# Fitting a helical minibinder to a wheat-group O-fucosyltransferase family protein

This site poses a mixed chemical problem. Exposed hydrocarbon, which favors burial, lies beside arginines and lysines, which need water or polar partners. The target is an O-fucosyltransferase family protein from Triticinae, possibly a single domain, and the binder has 73 residues. All structures and binding outcomes here come from computation rather than measurement.

Target sequence: MPSTLSISTERIRTAVACVQGLLGVPRGSPMFKHALQAVAFLNKEKITAKVEHLKKTFSWSDAEVGIAVSKGPAVLSRTKESLQRRSEFLISELGLEPAYIAYRPALLTYSLEGRLRPRYYAMKFLKENGLLDHDRDFYNTVMVSEKVFVEKFICPHKDAAPHLADDYGAACRGEVPARFSFT

Starting binder: NEKEVIKLLKKILKELLKEIKNGKKISIDDFSDIADEILDILEKLDDADPEEIQKVWSLMAQTFLLIVAKEKQ

Here is the predicted structure of the unmutated complex.
Amino acid sequence: MPSTLSISTERIRTAVACVQGLLGVPRGSPMFKHALQAVAFLNKEKITAKVEHLKKTFSWSDAEVGIAVSKGPAVLSRTKESLQRRSEFLISELGLEPAYIAYRPALLTYSLEGRLRPRYYAMKFLKENGLLDHDRDFYNTVMVSEKVFVEKFICPHKDAAPHLADDYGAACRGEVPARFSFT
Amino acid sequence: NEKEVIKLLKKILKELLKEIKNGKKISIDDFSDIADEILDILEKLDDADPEEIQKVWSLMAQTFLLIVAKEKQ
Repeated sequence: MPSTLSISTERIRTAVACVQGLLGVPRGSPMFKHALQAVAFLNKEKITAKVEHLKKTFSWSDAEVGIAVSKGPAVLSRTKESLQRRSEFLISELGLEPAYIAYRPALLTYSLEGRLRPRYYAMKFLKENGLLDHDRDFYNTVMVSEKVFVEKFICPHKDAAPHLADDYGAACRGEVPARFSFT
Repeated sequence: NEKEVIKLLKKILKELLKEIKNGKKISIDDFSDIADEILDILEKLDDADPEEIQKVWSLMAQTFLLIVAKEKQ
């Protein structure tokens, strides 16, 4: 029977191999400790399956998945279905680049229906109506609290866009307001 | 609600850390099973605050490192 030290050593060696091989984070990288901490306590087969699914779903390189997991290991807690819905929104609908998402892994854990979609539709409306700079970064509008988002992006436009607040509220409830539609 | 579930997970992990510091013996494989269960719970919290999930992850990492350190003593 293997000793407790033997099991512990093999588990750490396996985690190091996963960090270097699957995540592309070498031992000398400043991210190595974060990457190891993110995955060392997880089963190797589970880590491999989750990383390969992330790479396929988001068209990530080894380096990109390594960055995403190191910066936001919570992506490893998302279901295949949850990640697929976010990929369809972030990549197919929004046209975001894989690298943009890899550096901002929190995008994969924010509420899709309660936060990502409503804020995107509000931002799109504002940009198309000349009320917001077309270059306004999507992640920077998503990462702020609901209070800050409403104060910065909804409330200032009540005169120019009198239905915006109600439409945003409806979007947060999963409804598709006509004023966010472009057809 | 999701905030209460995450608060409970943090409490469980903090209590486990204290027990290990006080001499409780737990294998890496037993902790990995606990971590897998926590991961399953986190998957059901699709709308949870990413920063709060990060705190749970940090506690799991700290617990794992302590278990490894205790085994080398």

Each mutant is made from, and compared with, the working design, meaning the best binder so far. Substitutions are always in the binder and come in pairs, so their separate effects can only be inferred.

## Helix 2, the following loop and the far end of helix 3

Suppose someone claims that p.Ala48Tyr/p.Glu71Lys makes a better binder. Do you agree? Disagree; predicted binding is about equal. In the binder's loop, Ala48 only grazes target Thr109, whereas tyrosine rests against target Arg78. In helix 3, lysine gives up Glu71's hydrogen bond to target Ser8, and binder Leu42 also loses its backbone hydrogen bond to target Arg78. Gains and losses may cancel, and the starting binder remains the working design.

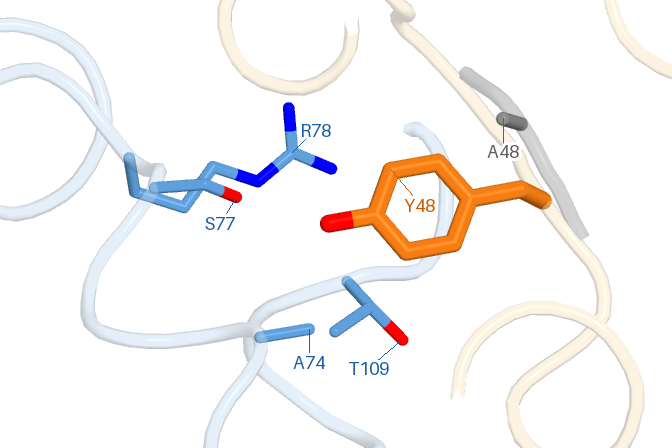
Close-up of p.Ala48Tyr near target Ser77, Arg78 and Thr109, with the old side chain in gray, the new one in orange and target residues in blue. Each close-up shows one of several predicted models, with close polar atoms joined by dashes; only those that persist from model to model count as bonds in the text.

How does p.Phe31Met/p.Leu39Arg affect affinity? Predicted affinity falls sharply, and no reliable complex emerges. In helix 2, Phe31 normally lies against target Phe41, and Leu39 against target Lys46, Lys50 and Ser77. Methionine removes an aromatic contact, while arginine brings positive charge toward the lysines, a plausible source of repulsion.

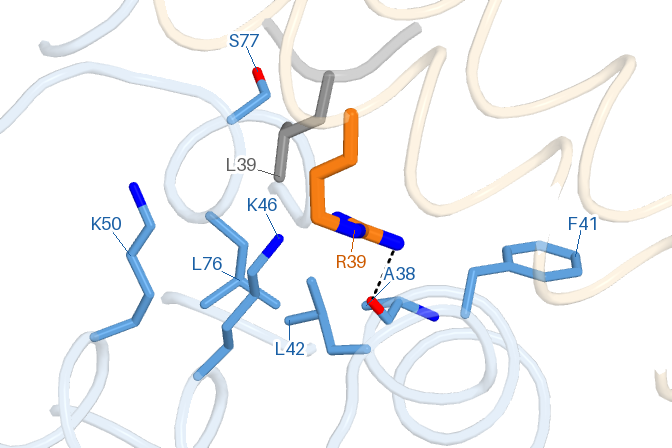
Close-up of p.Leu39Arg with target Leu42, Lys46, Lys50 and Ser77.

Does p.Asp46Ala/p.Phe64Tyr give a stronger binder, a weaker one or no change? A weaker one is predicted. Alanine cannot keep the salt bridge from loop residue Asp46 to target Arg86. In helix 3, tyrosine retains Phe64's contacts with target Ala40 and Phe41 but loses Ile12, perhaps because its hydroxyl suits this nonpolar patch poorly. Binder Ser32 also loses its hydrogen bond to target Arg11.

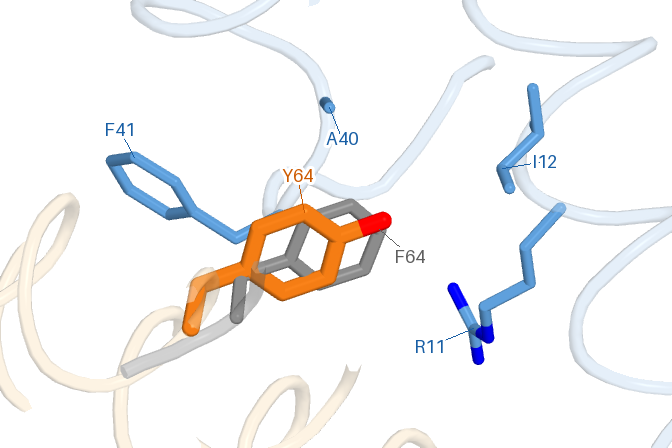
Close-up of p.Phe64Tyr with target Arg11, Ile12, Ala40 and Phe41.

Is p.Glu43Asn/p.Met60Val harmful or helpful to the complex? Harmful, in the model. Neutral asparagine trades Glu43's salt bridge with target Lys50 for a backbone hydrogen bond to target Arg78. Valine, like Met60, touches target Phe41, but binder Phe31 and Ser32 lose their hold on that residue, and binder Asp29 parts from target Arg11. The spread of losses suggests that helix 2 shifts.

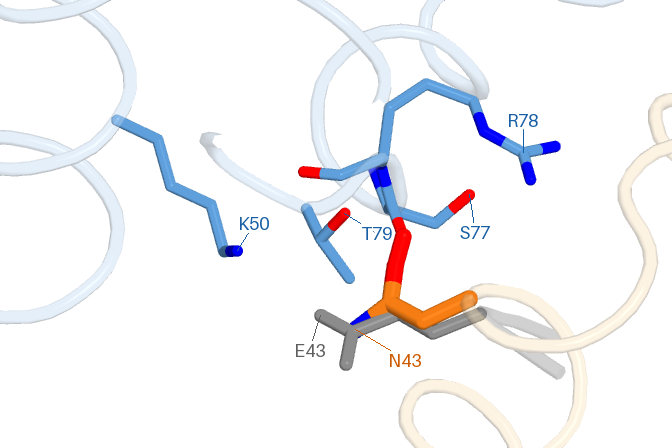
Close-up of p.Glu43Asn with target Lys50, Ser77, Arg78 and Thr79.

Does p.Glu43Trp/p.Val68Tyr give the target a stronger partner? No, a much weaker one is predicted, with no dependable placement. Tryptophan again removes the acid facing target Lys50, and tyrosine puts a large polar ring where compact Val68 meets target Ile12. Lost charge pairing, crowding or both could be responsible.

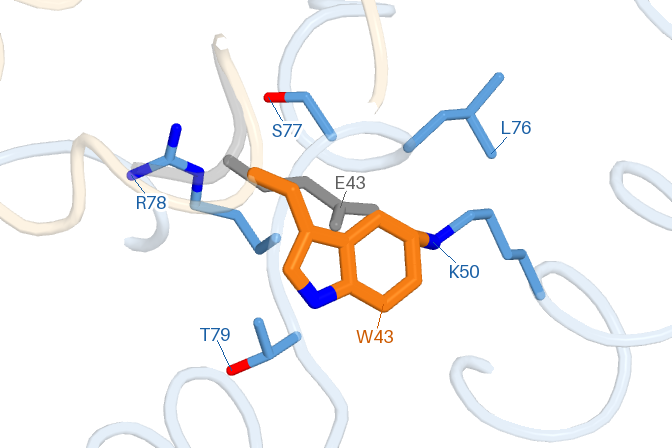
Close-up of p.Glu43Trp with target Lys50, Ser77, Arg78 and Thr79.

## The face of helix 3

Is p.Trp57Leu/p.Val68Gln a good or bad idea for binding? A bad one; predicted binding drops steeply and the docking becomes uncertain. Binder Trp57 nestles among target Ala38, Phe41, Leu42, Pro73, Ala74 and Leu76, and hydrogen-bonds to the Ala38 backbone. Leucine has neither the broad ring nor its NH donor. Glutamine, meanwhile, offers a polar amide to nonpolar target Ile12.

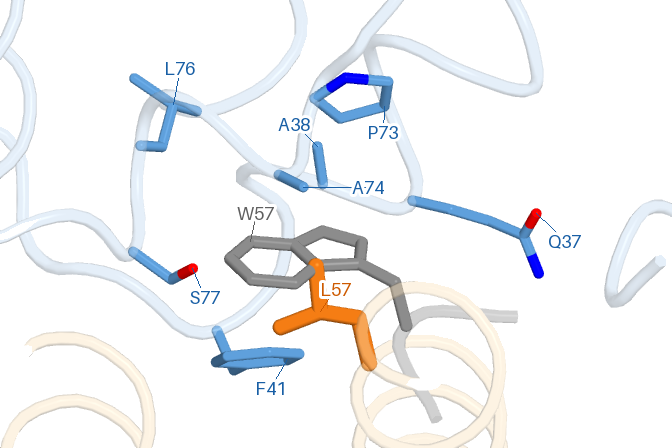
Close-up of p.Trp57Leu with target Ala38, Phe41, Pro73, Ala74 and Leu76.

Would you agree that p.Ala61Gln/p.Phe64Arg improves the binder? Disagree; it is predicted to bind far worse, without a trustworthy binding mode. Binder Ala61 sits against target Gln37, where a longer side chain may lack room. Arginine replaces the ring covering target Ile12, Ala40 and Phe41 with a charge that is costly to bury and close to target Arg11.

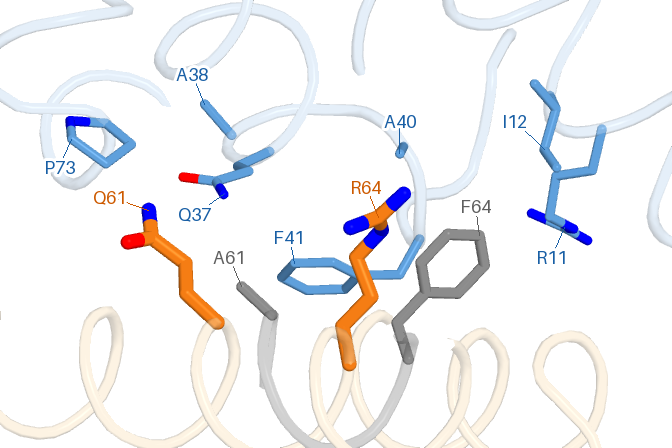
Close-up of p.Ala61Gln/p.Phe64Arg with target Arg11, Ile12, Gln37, Ala40 and Phe41.

What does p.Met60Phe/p.Val68Met do to affinity? Computed affinity decreases. The new side chains keep their predecessors' partners, target Phe41 and Ile12 respectively. However, binder Trp57 loses its hydrogen bond to target Ala38, and binder Gln54 leaves target Pro73. The added bulk may nudge helix 3 out of place.

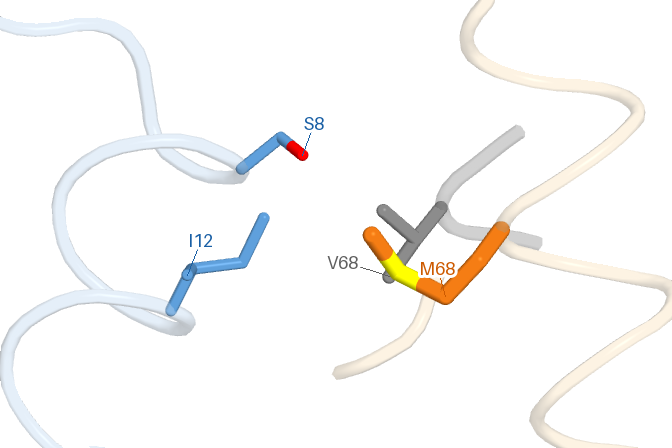
Close-up of p.Val68Met with target Ser8 and Ile12.

## The rim around the nonpolar center

Where does p.Asp29Asn/p.Ser32Gln belong: stronger, weaker or unchanged? Essentially unchanged, by prediction. In helix 2, asparagine gives up Asp29's salt bridge to target Arg11, but glutamine preserves Ser32's hydrogen bonds to that arginine and the target Phe41 backbone. Binder Asp46 also loses its salt bridge to target Arg86. The contacts do not explain why these losses cost so little.

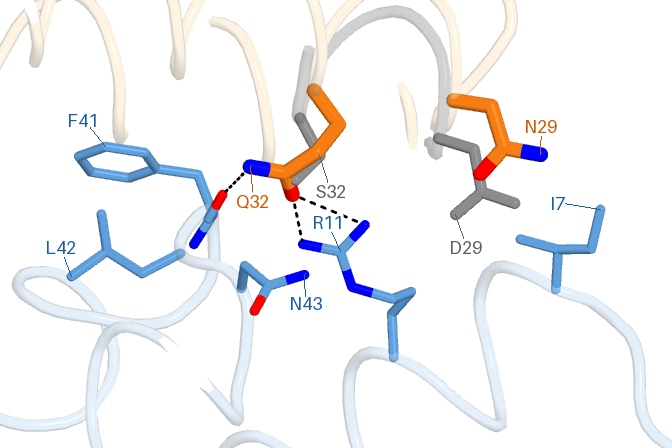
Close-up of p.Asp29Asn/p.Ser32Gln with target Ile7, Arg11 and Phe41.

Does p.Ile28Ala/p.Ile53Leu harm or help the complex? It helps greatly in the prediction, and this mutant becomes the working design. In helix 2, alanine only brushes target Ser8 and Arg11, which Ile28 presses against. In helix 3, leucine keeps Ile53's contact with target Ala74 and also reaches target Thr109. Binder Asp46 gains a backbone hydrogen bond to target Arg86. Less bulk at one end and better reach at the other may improve seating, and both new residues favor helices more than isoleucine does.

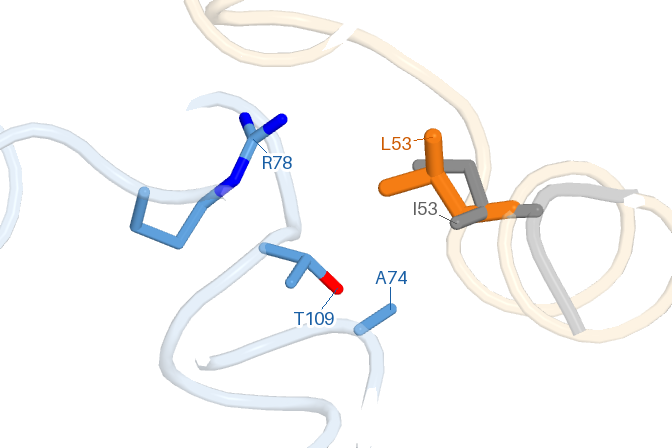
Close-up of p.Ile53Leu with target Ala74, Arg78 and Thr109.

Is p.Asp46Gln/p.Leu65His a stronger partner for the target? No, it is modelled as weaker. In the working design, Asp46 hydrogen-bonds to target Ser82 and pairs with target Arg85 and Arg86, while Leu65 rests on target Gln37. Neither replacement holds a lasting contact. As with alanine earlier, removing this loop acid plausibly leaves the arginines without a partner.

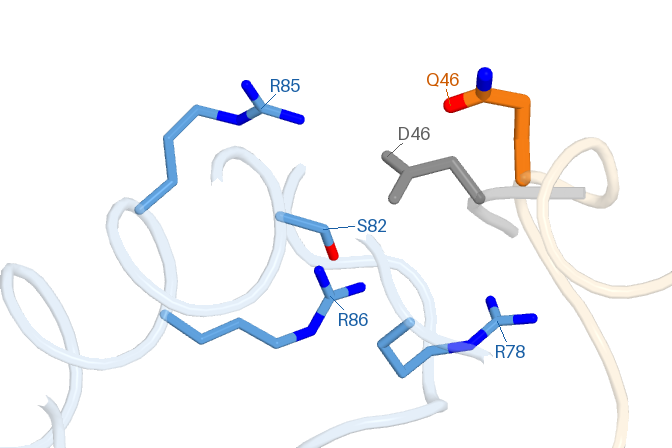
Close-up of p.Asp46Gln with target Ser82, Arg85 and Arg86.

Is p.Leu8Met/p.Asp46Glu a good or bad idea? Neither; predicted binding holds steady. Binder position 8, in helix 1, stays clear of the target with either residue. Glutamate keeps the salt bridge to target Arg85, though not the bonds to Ser82 and Arg86. Beside the alanine and glutamine mutants, this suggests that charge matters more here than exact length.

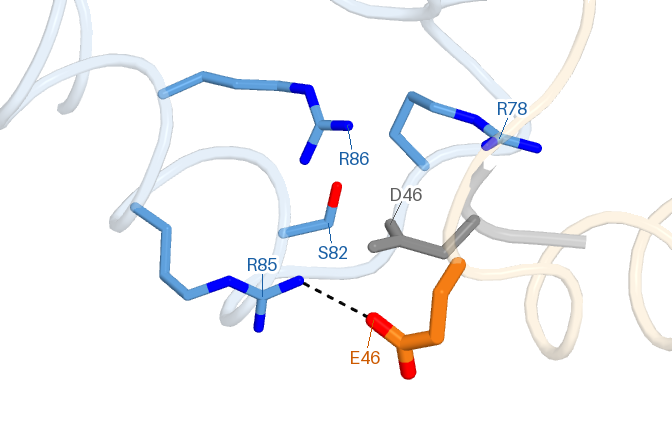
Close-up of p.Asp46Glu with target Ser82, Arg85 and Arg86.

Do you agree with the claim that p.Leu39Ile/p.Gln54Asn binds better? Agree; it is predicted to, and it becomes the working design, carrying both earlier substitutions along. Binder Leu39 by now rests on target Leu42, which isoleucine barely reaches. Where Gln54 leans on target Pro73, the shorter asparagine meets target Gly72 and hydrogen-bonds to the Ala74 backbone. Binder Trp57 exchanges target Leu42 and Ala74 for Ser77, and binder Val68 regains target Ile12. The new hydrogen bond is a plausible contributor, though its effect is not isolated.

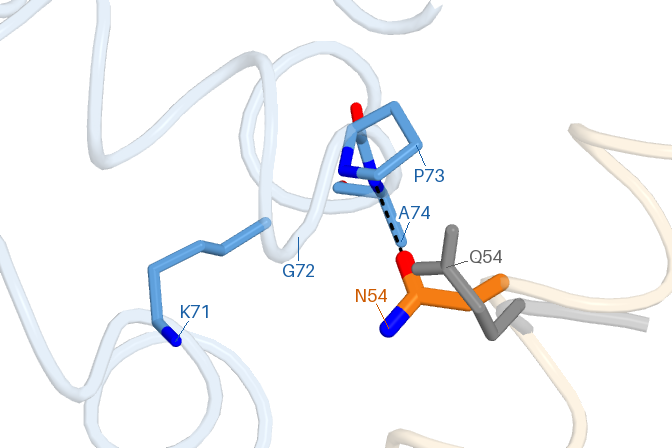
Close-up of p.Gln54Asn with target Gly72, Pro73 and Ala74.

## Along helix 3 and the binder's loops

How does affinity respond to p.Phe64Tyr/p.Glu71Ile? It decreases in the model. Tyrosine again loses target Ile12, this time along with Arg11. Isoleucine touches target Thr4 but cannot make Glu71's hydrogen bond to target Ser8. Both mutants containing Tyr64 fare worse and lose the same nonpolar contact, which points toward the hydroxyl without proving it responsible.

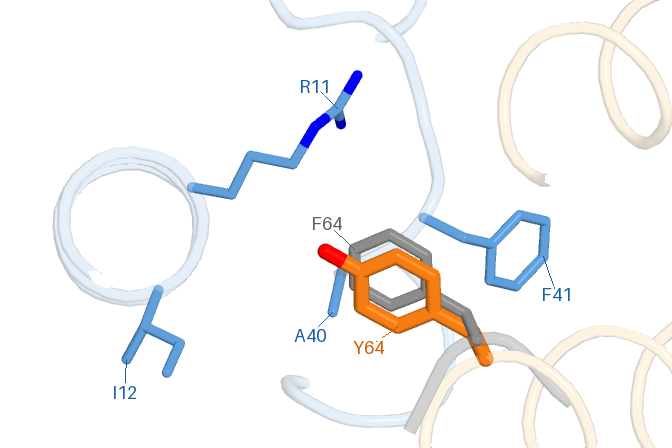
Close-up of p.Phe64Tyr with target Arg11, Ile12, Ala40 and Phe41.

Would you sort p.Leu8Met/p.Lys24Phe as stronger, weaker or unchanged? No real change is predicted. Neither binder position 8 nor loop position 24 engages the target consistently, before or after. Nonpolar surface presumably adds little when it has nothing to cover.

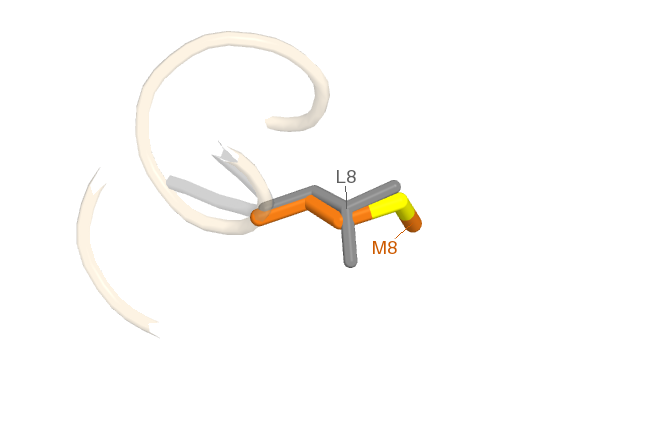
Close-up of p.Leu8Met, with no target residue near enough to be drawn.

Is p.Ala61Ile/p.Val68Ile harmful or helpful? It is predicted to be harmful. Binder Ile61 adds target Ala38 to alanine's contacts with Gln37 and Phe41, while binder Ile68 keeps target Ser8 but loses Ile12. Binder Asn54 and Trp57 both lose their hydrogen bonds to the target backbone. The larger side chains may prop helix 3 away, costing more than the new packing returns.

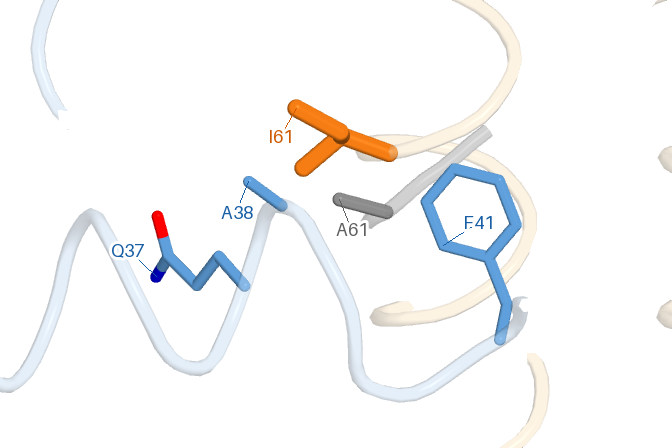
Close-up of p.Ala61Ile with target Gln37, Ala38 and Phe41.

Does the target find a stronger partner in p.Pro50Gly/p.Val68Phe? No, a weaker one is expected. Early in helix 3, Pro50 fits against target Ala106, Thr109 and Tyr110. Glycine substitutes a backbone hydrogen bond to Thr109, giving up the ring's packing and rigidity. Phenylalanine keeps Val68's partners, but binder Leu53 leaves target Thr109 and binder Asn54 leaves target Gly72, suggesting a looser fit.

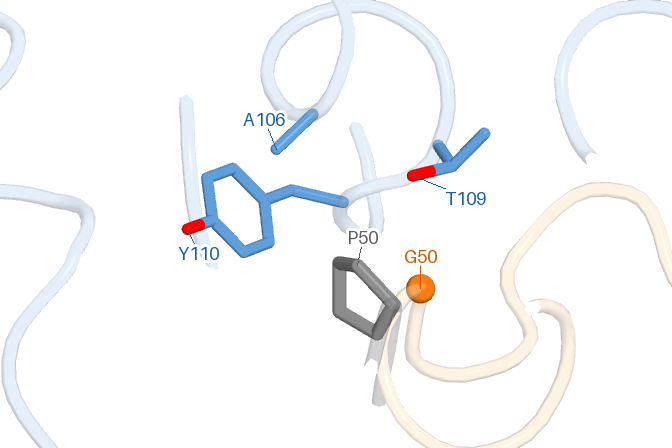
Close-up of p.Pro50Gly with target Ala106, Thr109 and Tyr110.

Is p.Asp29Glu/p.Ala48Pro good or bad for binding? Bad; predicted binding drops. Despite keeping the charge, glutamate loses Asp29's salt bridge to target Arg11. Proline only skims target Thr109 and Tyr110, and binder Asp46 loses its salt bridge to target Arg86, perhaps because the loop stiffens. The Asn29 mutant loses those same bridges with little predicted cost, so they do not fully explain this result.

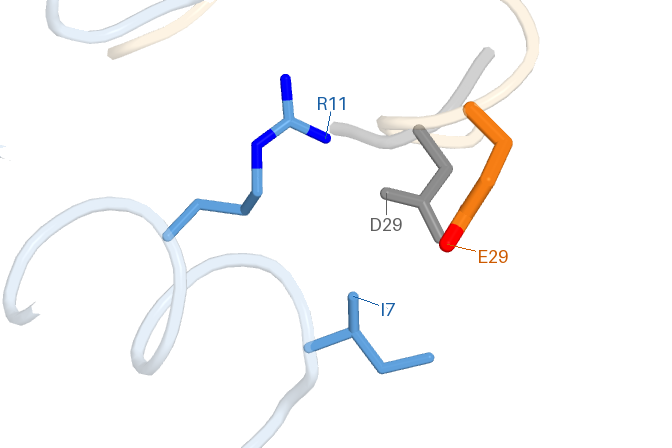
Close-up of p.Asp29Glu with target Ile7 and Arg11.

## What this target wants from a binder

The best design overall is p.Ile28Ala/p.Leu39Ile/p.Ile53Leu/p.Gln54Asn. It is predicted to bind far better than the starting binder, and its interface is modelled with confidence.

Final binder: NEKEVIKLLKKILKELLKEIKNGKKISADDFSDIADEIIDILEKLDDADPEELNKVWSLMAQTFLLIVAKEKQ

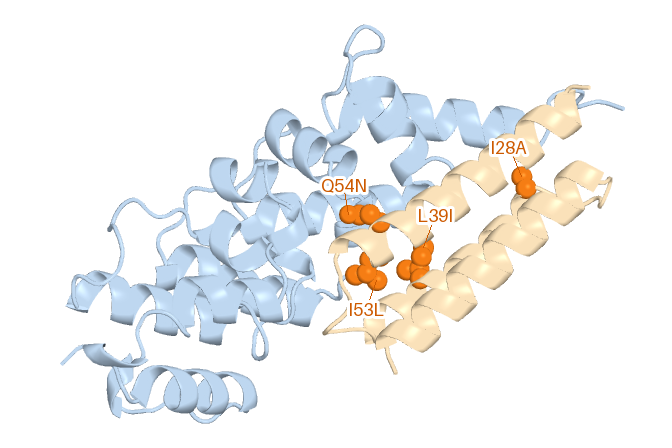
The whole final complex, with the target in pale blue, the binder in pale orange and side chains that differ from the start as orange spheres.

The predictions favor a nonpolar center on helix 3. Binder Trp57 supplies a broad ring and a hydrogen bond to the target Ala38 backbone, while Phe64 covers target Ile12, Ala40 and Phe41. Flexible Met60, small Ala61 and compact Val68 complete that face, and every mutant replacing one of them fares worse, always alongside a second substitution. Nearby, the favored binder residues are Pro50 and Leu53 against target Thr109, and a short amide, Asn54, at the target Ala74 backbone.

At the rim, the predictions favor acids at binder positions 43 and 46, facing target Lys50 and the Arg85 and Arg86 region, and a hydrogen-bonding side chain at position 32. Small Ala28 and uncharged Ile39 belong to the improving pairs, although neither can be credited alone. The changes to avoid are positive charge at binder position 39, a hydroxyl or charge at 64, a smaller residue at 57, and extra bulk at 61 or 68.